Scientist: The surface this binder covers is mostly one helix of the target, where hydrophobic side chains lie among glutamates, with loops alongside. The target is a colicin from Pseudomonadota, or possibly one domain of it.

Target sequence: MIFVTGLPDWLVACFRIALLGEIYQNIRAIAVGYSEGSELLIRYYLDREPTDFDRESAEIVITNLEAAITEVRLSKVDVECIYTSDLQRDLPPLSGFIYARREIS

The starting 80-residue minibinder: DNEMEKHFEFMLEVLNLMIKLGEKEGDKRIKKHGKILKKKLKRLYKEQDDRIYGIPYVAANLLGVENPDDLKSFNKKKLN

This is the structural model for those sequences.
Amino acid sequence: MIFVTGLPDWLVACFRIALLGEIYQNIRAIAVGYSEGSELLIRYYLDREPTDFDRESAEIVITNLEAAITEVRLSKVDVECIYTSDLQRDLPPLSGFIYARREIS
Amino acid sequence: DNEMEKHFEFMLEVLNLMIKLGEKEGDKRIKKHGKILKKKLKRLYKEQDDRIYGIPYVAANLLGVENPDDLKSFNKKKLN
Repeated sequence: MIFVTGLPDWLVACFRIALLGEIYQNIRAIAVGYSEGSELLIRYYLDREPTDFDRESAEIVITNLEAAITEVRLSKVDVECIYTSDLQRDLPPLSGFIYARREIS
Repeated sequence: DNEMEKHFEFMLEVLNLMIKLGEKEGDKRIKKHGKILKKKLKRLYKEQDDRIYGIPYVAANLLGVENPDDLKSFNKKKLN
């Protein structure tokens, strides 16, 4: 999957709505990959091994997102939940981050 | 006091009908989203979280209903 560089403004606005009330302490960052074919990958970087709660929470964000989108019909939406201890600056951003928690180390 | 309980019971009925509509019309996307919203509804109710009042807007948008207040009419039209 080939992602564009940067996220369209309309998509960022939709994610802003989709994420209200859906951020919790274990989410280190959320990166989004978006393709010219309207394919979407939402990647959660977590500070723990993914649980069913984490996967369900990501699915809720997808449902919120699809309810908010009026611009296009997404052809594919995938989610990945990844545990990582990597430095935040080293996390792959895909097309761009939509959330990054403040980390002090 | 029991406003949130009445809201929960109404939206549970709406989401169950949304799932049934998805099944009847072979719309896997509507069925999936209905199930996800039902889980969210239950979690927010358990937590007594006021964001439960946002669920009708998400459901209305997914169902193509212009105003969440029309969800009552939507139920009657689609399943009767």

How do they meet?

Colleague: All structures and binding outcomes here are computed, not measured. The binder's second helix lays Ile36 against target Glu59 and Ile60, and His33 and Leu37 against target Thr63, with lysines and arginines forming salt bridges around them. Its third helix covers target Ala67.

Scientist: Each candidate edits the incumbent, the best binder so far. Does Lys32 to Arg weaken binding?

Colleague: No, predicted binding looks unaffected. Either side chain reaches from the second helix to form a salt bridge with target Glu59, so the positive charge seems to matter more than its shape. Lys32 stays.

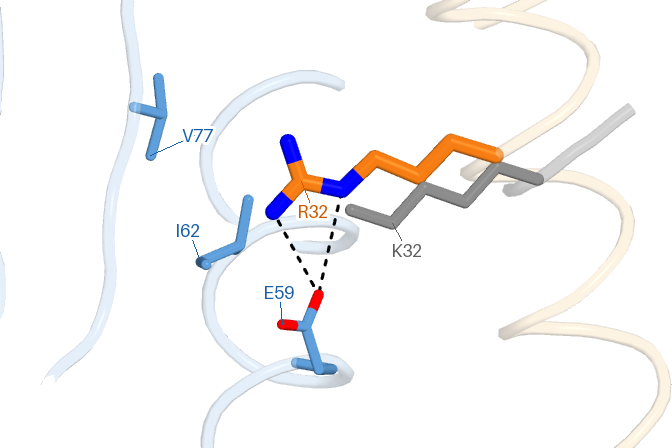
Lys32 to Arg, with the old side chain gray, the new one orange, and target Glu59, Ile62 and Val77 blue. The close-ups each come from a single predicted structure, whose polar contacts are dashed; the description keeps to bonds found in a majority of the models.

Scientist: Give me a call on Ile36 to Val: keep, cut, or indifferent?

Colleague: Keep; predicted binding improves, making this the incumbent. Valine, one carbon smaller, rests on the same target residues, Glu59 and Ile60, while binder His33 loses a hydrogen bond to target Glu66. It may fit more comfortably, but the contacts don't explain the gain.

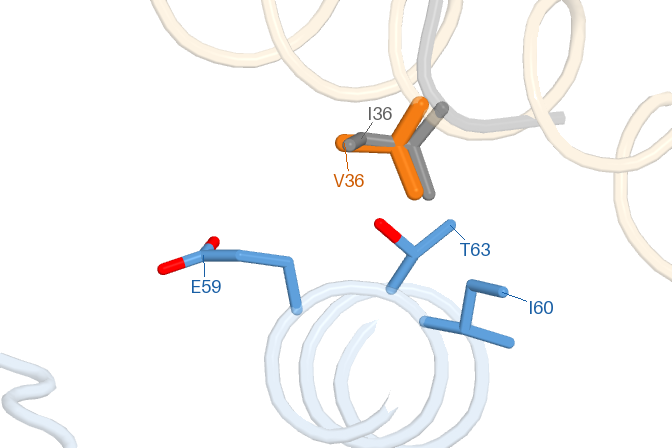
Ile36 to Val, with target Glu59, Ile60 and Thr63.

Scientist: Would Leu44 to Phe be preferred over the incumbent?

Colleague: No, the incumbent is predicted to bind far better. Leu44, on the second helix, has no consistent contact with the target, yet with phenylalanine the binder cannot be placed reliably. Perhaps the ring lacks room among its present neighbours.

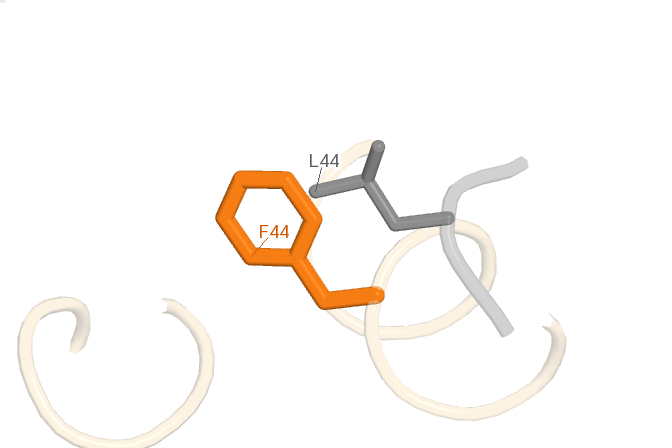
Leu44 to Phe, with no target residue near enough to draw.

Scientist: Would Arg29 to Glu be a step backward?

Colleague: Yes, modelled binding worsens. In the incumbent, Arg29 only grazes target Glu66. Glutamate puts a negative charge beside that acid, and repulsion is the likely cost.

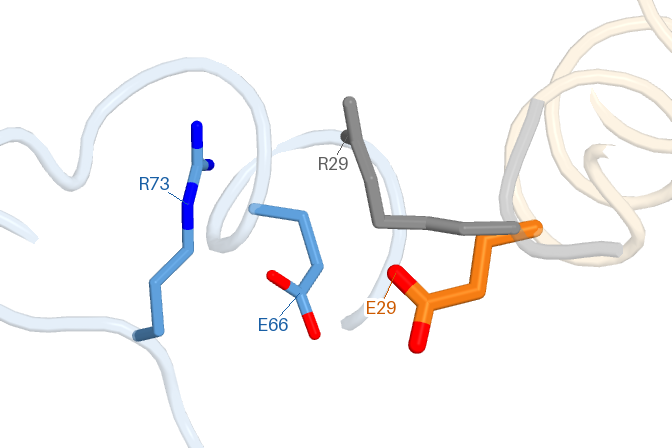
Arg29 to Glu, with target Glu66 and Arg73.

Scientist: Does Val58 to Tyr weaken or strengthen binding?

Colleague: It weakens it, in the prediction. From the third helix, valine brushes target Thr63, Asn64 and Ala67, whereas tyrosine presses against the last two. Other contacts appear, but binder Arg51 loses its hydrogen bond to the backbone of target Gly21. The ring may shift the binder, so added contact need not help.

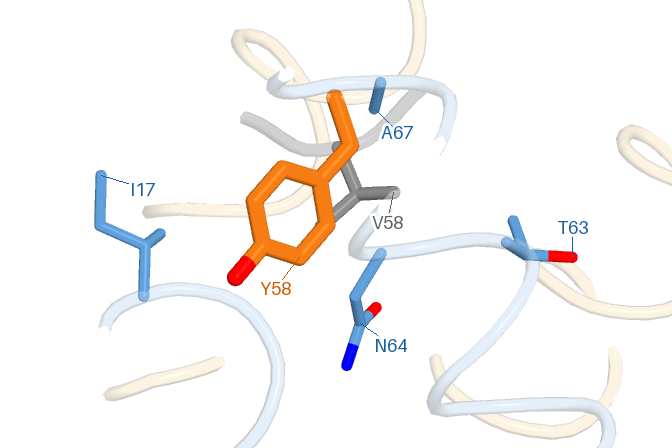
Val58 to Tyr, with target Ile17, Thr63, Asn64 and Ala67.

Scientist: Does a candidate combining Lys32 to Arg, Lys40 to Ala and Leu44 to Phe outperform the incumbent?

Colleague: Yes, it is predicted to bind better, and all three edits carry forward. Arg32 keeps the bridge to target Glu59 and adds a hydrogen bond to the backbone of target Val77. Ala40 gives up lysine's bridge to target Glu22 but stays against target Ile60, which Phe44 now just reaches. Binder His33 and Arg43 gain packing against target Ile62 and Phe53, respectively.

Scientist: How does that square with Phe44 on its own?

Colleague: Positions 40 and 44 are one helical turn apart, so alanine may clear room for the ring. That is an inference, and no single edit can take the credit.

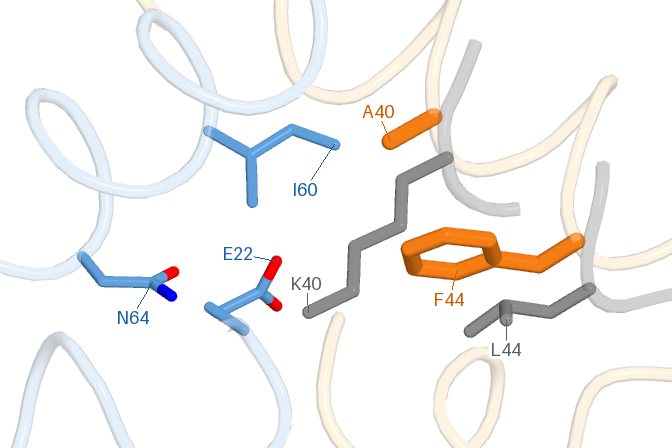
Lys40 to Ala and Leu44 to Phe, with target Glu22, Ile60 and Asn64.

Scientist: Does Arg51 to Tyr weaken binding?

Colleague: Yes, severely, by the prediction. Arg51 ties the third helix to a target loop, hydrogen bonding to the backbone of Gly21 and pairing with Glu22. Tyrosine leaves no dependable binding arrangement, plausibly because it lacks arginine's charge and flexible reach.

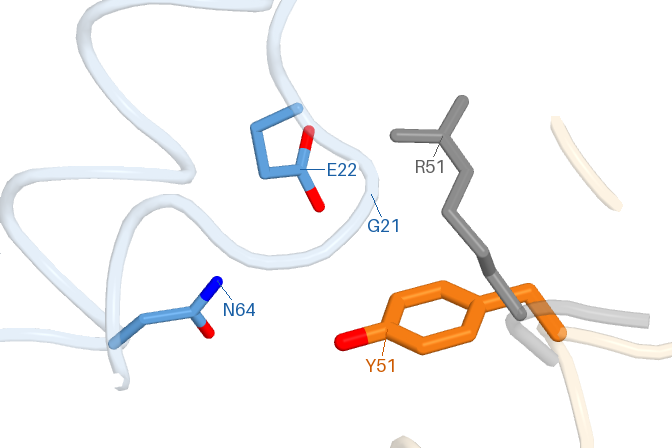
Arg51 to Tyr, with target Gly21, Glu22 and Asn64.

Scientist: What's your call on Ala40 to Gln: keep, cut, or indifferent?

Colleague: Cut; computed binding worsens. Glutamine still meets target Ile60 and adds a hydrogen bond to target Glu22, but binder Arg51 loses its bridge to that acid. Binder Lys39 and Arg43 also lose packing. Despite gains elsewhere, a longer side chain here seems to unsettle its neighbours.

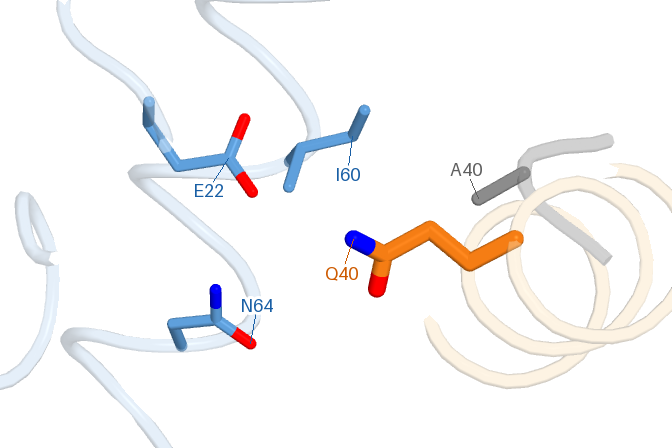
Ala40 to Gln, with target Glu22, Ile60 and Asn64.

Scientist: Would Lys39 to Leu be preferred for engaging the target?

Colleague: No; neither version is expected to bind better, so Lys39 stays. Both side chains lie against target Glu56, suggesting that leucine can stand in for lysine's hydrocarbon stem. Binder Arg43 gains hydrogen bonds and His33 loses some packing, with no net benefit.

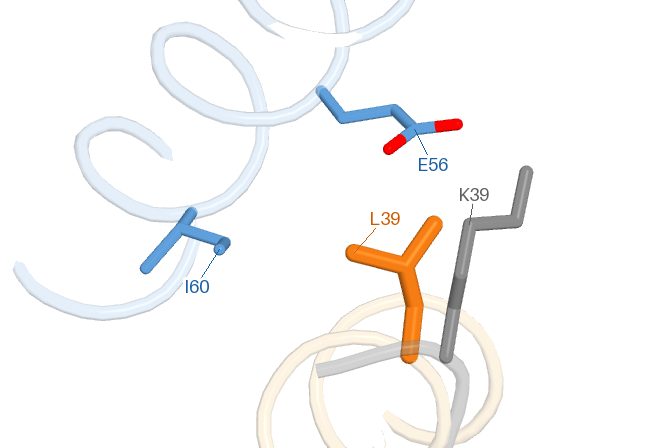
Lys39 to Leu, with target Glu56 and Ile60.

Scientist: Would His33 to Phe, Val36 to Ala and Leu62 to Met together be a step backward?

Colleague: Yes, a large one in predicted binding, with no trustworthy placement on the target. In the incumbent, His33 nestles among target Ile62, Thr63 and Glu66, hydrogen bonding to the threonine. Val36 covers target Glu59 and Ile60, and Leu62 covers target Glu66 and Ala67. Phenylalanine cannot make that bond, alanine fills less space and methionine is more flexible, but their effects can't be separated.

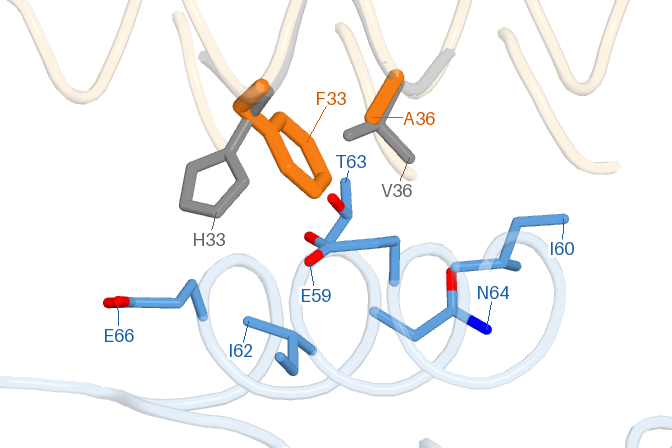
His33 to Phe and Val36 to Ala, laid onto the earlier design's pose, with target Glu59, Ile60, Ile62, Thr63, Asn64 and Glu66.

Scientist: Do Val36 to Leu, Arg43 to Met and Leu62 to Ile together weaken or strengthen binding?

Colleague: They greatly weaken modelled binding, and the binder's position becomes uncertain. Arg43 lies against target Phe53 and forms a salt bridge with target Glu56, which methionine cannot do. The other edits alter branching at two packing sites. Any of the three could be responsible.

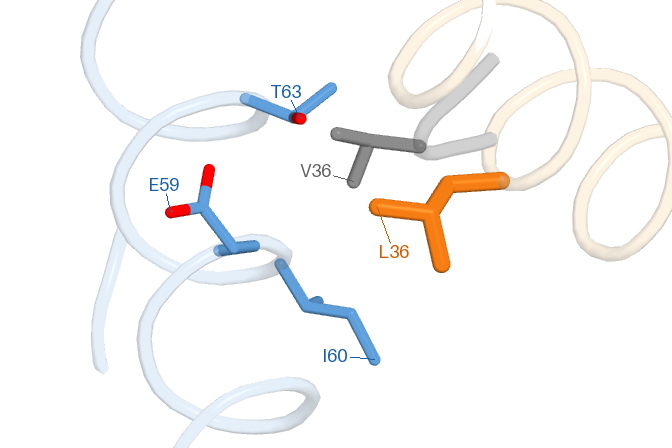
Val36 to Leu, with target Glu59, Ile60 and Thr63.

Scientist: Does Leu62 to Tyr alone outperform the incumbent?

Colleague: No, it is predicted to underperform badly. Leucine sits on target Glu66 and Ala67, and with tyrosine no convincing complex emerges. The ring may be too bulky where the third helix meets the target. That makes position 62 a suspect in both preceding combinations, though methionine and isoleucine remain untested alone.

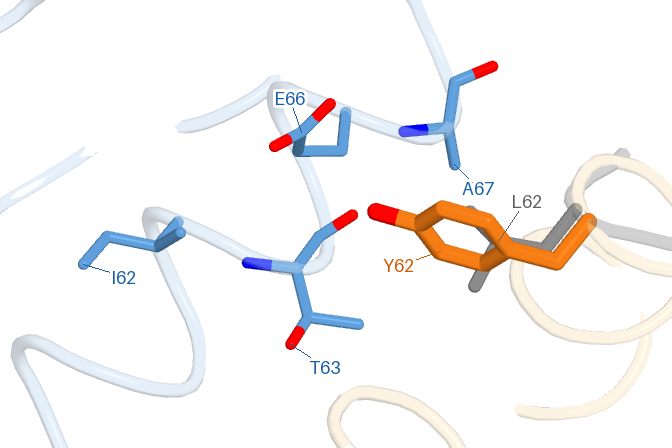
Leu62 to Tyr, laid onto the earlier design's pose, with target Ile62, Thr63, Glu66 and Ala67.

Scientist: Does Arg43 to Gly weaken binding?

Colleague: Yes, it is expected to. Glycine loses both the packing against target Phe53 and the bridge to target Glu56. It may also loosen the second helix by making the backbone more flexible.

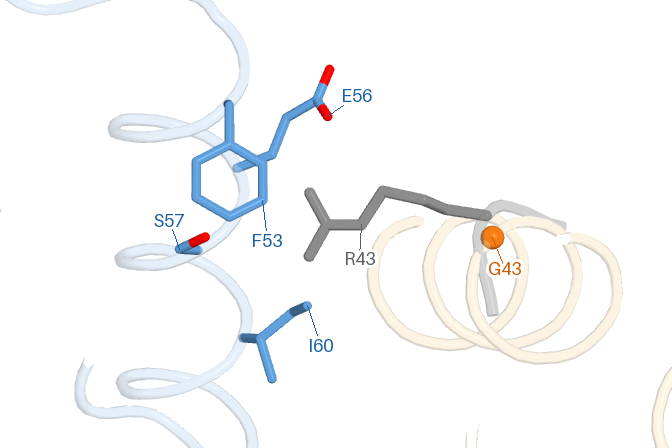
Arg43 to Gly, with target Phe53, Glu56, Ser57 and Ile60.

Scientist: Keep, cut, or indifferent on Asn61 to Pro?

Colleague: Cut; predicted binding worsens. Both residues contact target Ala67, but proline lacks the backbone hydrogen that helps hold a helix together. Distortion of the third helix could explain why binder His33 also loses contact with target Ile62.

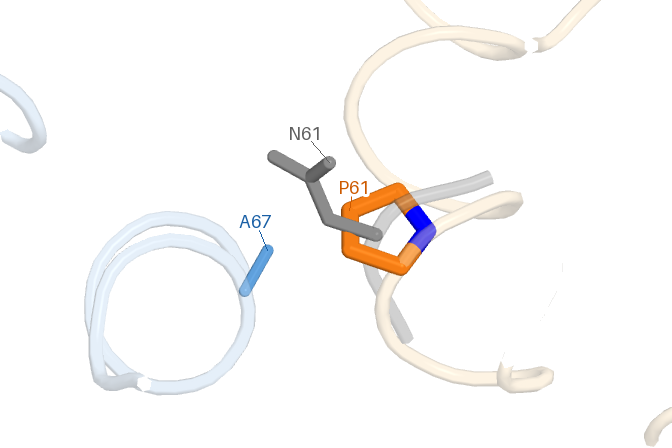
Asn61 to Pro, with target Ala67.

Scientist: Would Phe44 to Glu be preferred over the incumbent?

Colleague: No, the incumbent binds far better in the prediction. Either residue only skims target Ile60, and binder Lys39 loses its packing against target Glu56, which seems little for so large a drop. A negative charge probably suits neither the hydrophobic isoleucine nor the acidic surface around it.

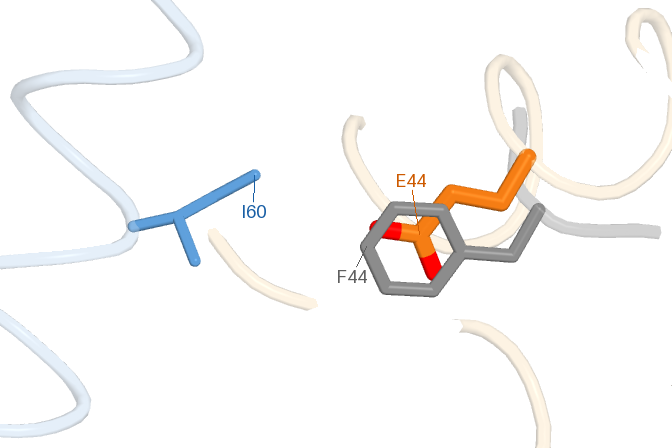
Phe44 to Glu, with target Ile60.

Scientist: Would Gly54 to Arg be a step backward?

Colleague: No, a predicted step forward, and it becomes the incumbent. Glycine makes no lasting contact, whereas arginine reaches from the third helix to target Leu20, lying against it and hydrogen bonding to its backbone. This new hold on the loop apparently outweighs the loss of binder Arg51's hydrogen bond to target Gly21. Replacing glycine may also steady the helix.

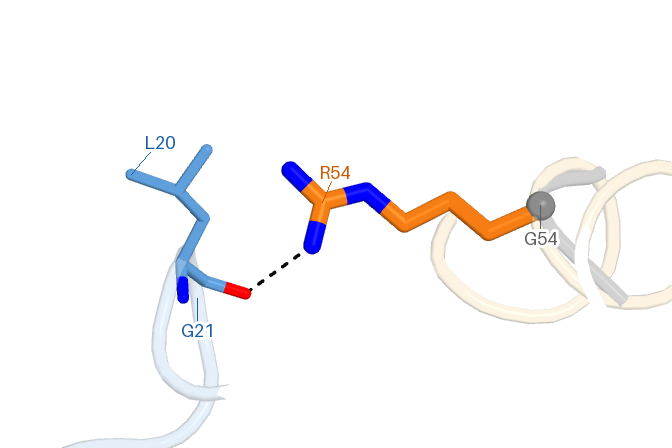
Gly54 to Arg, with target Leu20 and Gly21.

Scientist: Does Arg32 to Glu weaken or strengthen binding?

Colleague: It sharply weakens computed binding. The bridge to target Glu59 disappears, and glutamate finds no stable partner, presumably because the acids repel. Binder Lys39 also loses a bridge to target Glu56, and Arg54 its packing against target Leu20.

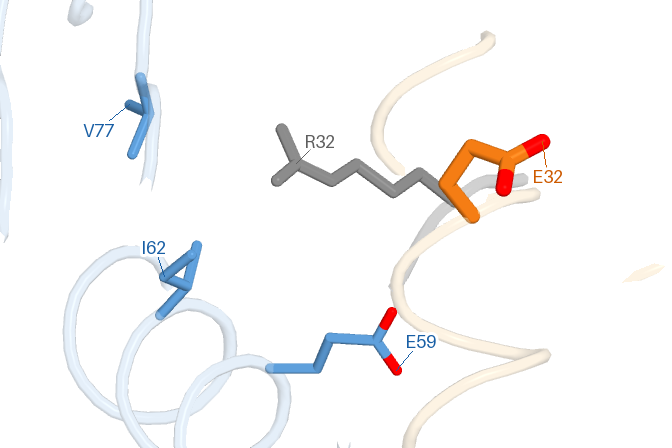
Arg32 to Glu, with target Glu59, Ile62 and Val77.

Scientist: Does Lys42 to Glu outperform the incumbent?

Colleague: No, they are predicted to perform alike, so Lys42 stays. Neither side chain engages the target, although binder Arg54 loses its packing against target Leu20. Charge reversal on the second helix seems tolerable away from the contact face.

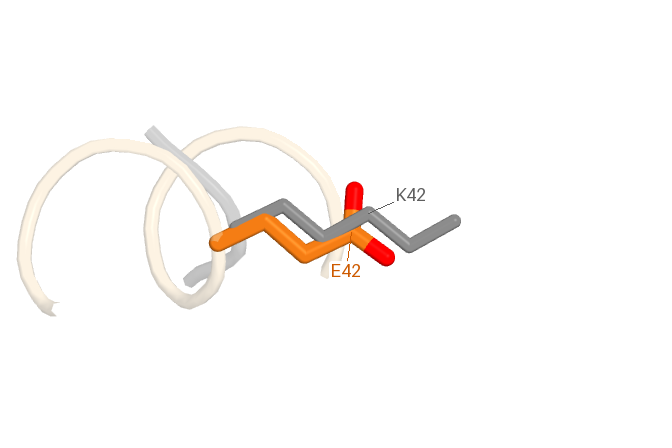
Lys42 to Glu, with no target residue near enough to draw.

Scientist: Does Asp69 to Lys weaken binding?

Colleague: No, modelled binding looks unchanged, and Asp69 stays. This fourth-helix position has no regular target contact with either residue, so the added positive charge probably has nothing to pair with.

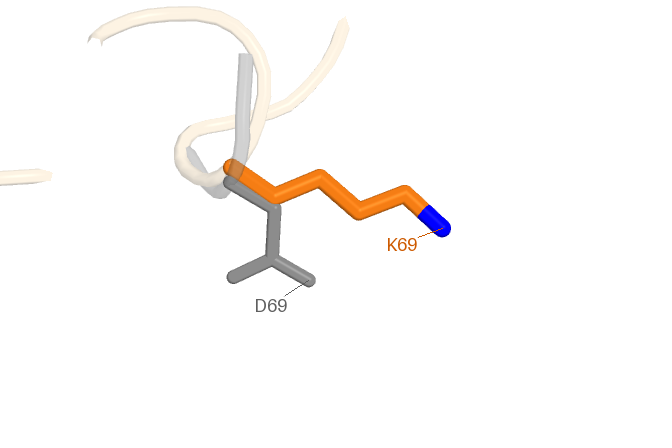
Asp69 to Lys, with no target residue close enough to show.

Scientist: Which design comes out best overall?

Colleague: The one carrying Lys32 to Arg, Ile36 to Val, Lys40 to Ala, Leu44 to Phe and Gly54 to Arg. It is predicted to bind far better than the start, with a confidently modelled interface in which Phe44 rests against target Ile60.

Its sequence: DNEMEKHFEFMLEVLNLMIKLGEKEGDKRIKRHGKVLKKALKRFYKEQDDRIYRIPYVAANLLGVENPDDLKSFNKKKLN

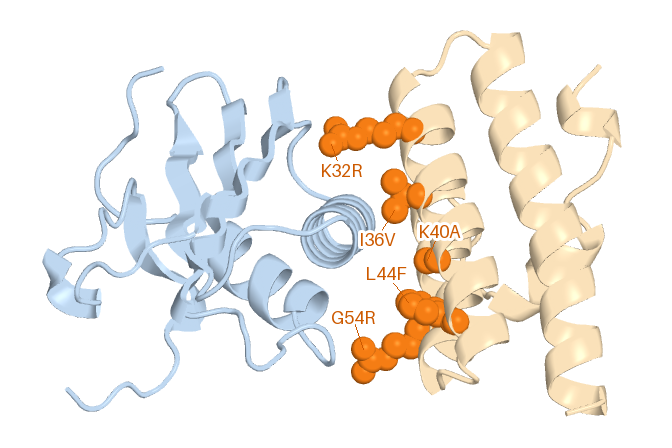
The whole final complex, with the target pale blue, the binder pale orange and the side chains that differ from the start as orange spheres.

Scientist: So what does this target want from a binder?

Colleague: The predictions favor a closely fitted centre bordered by positive charges. Around target Ile60, that means compact Val36 and small Ala40, with Phe44 favored only in the combination that includes Ala40. Binder His33 and Leu37 cover target Thr63, the histidine adding a hydrogen bond, while Val58, Asn61 and Leu62 offer modestly sized side chains to target Ala67.

At the border, they favor binder Arg29 by target Glu66, Arg32 by target Glu59, Arg43 by target Glu56 and Phe53, and Arg51 by target Glu22, with Arg54 reaching the target loop at Leu20. Binder positions 39, 42 and 69 tolerate the edits tried.

They disfavor glutamate at binder positions 29, 32 and 44, tyrosine at 51, 58 and 62, glutamine at 40, and the helix breakers glycine at 43 and proline at 61. Charge appears useful where it has a partner, and bulk only where its neighbours leave room.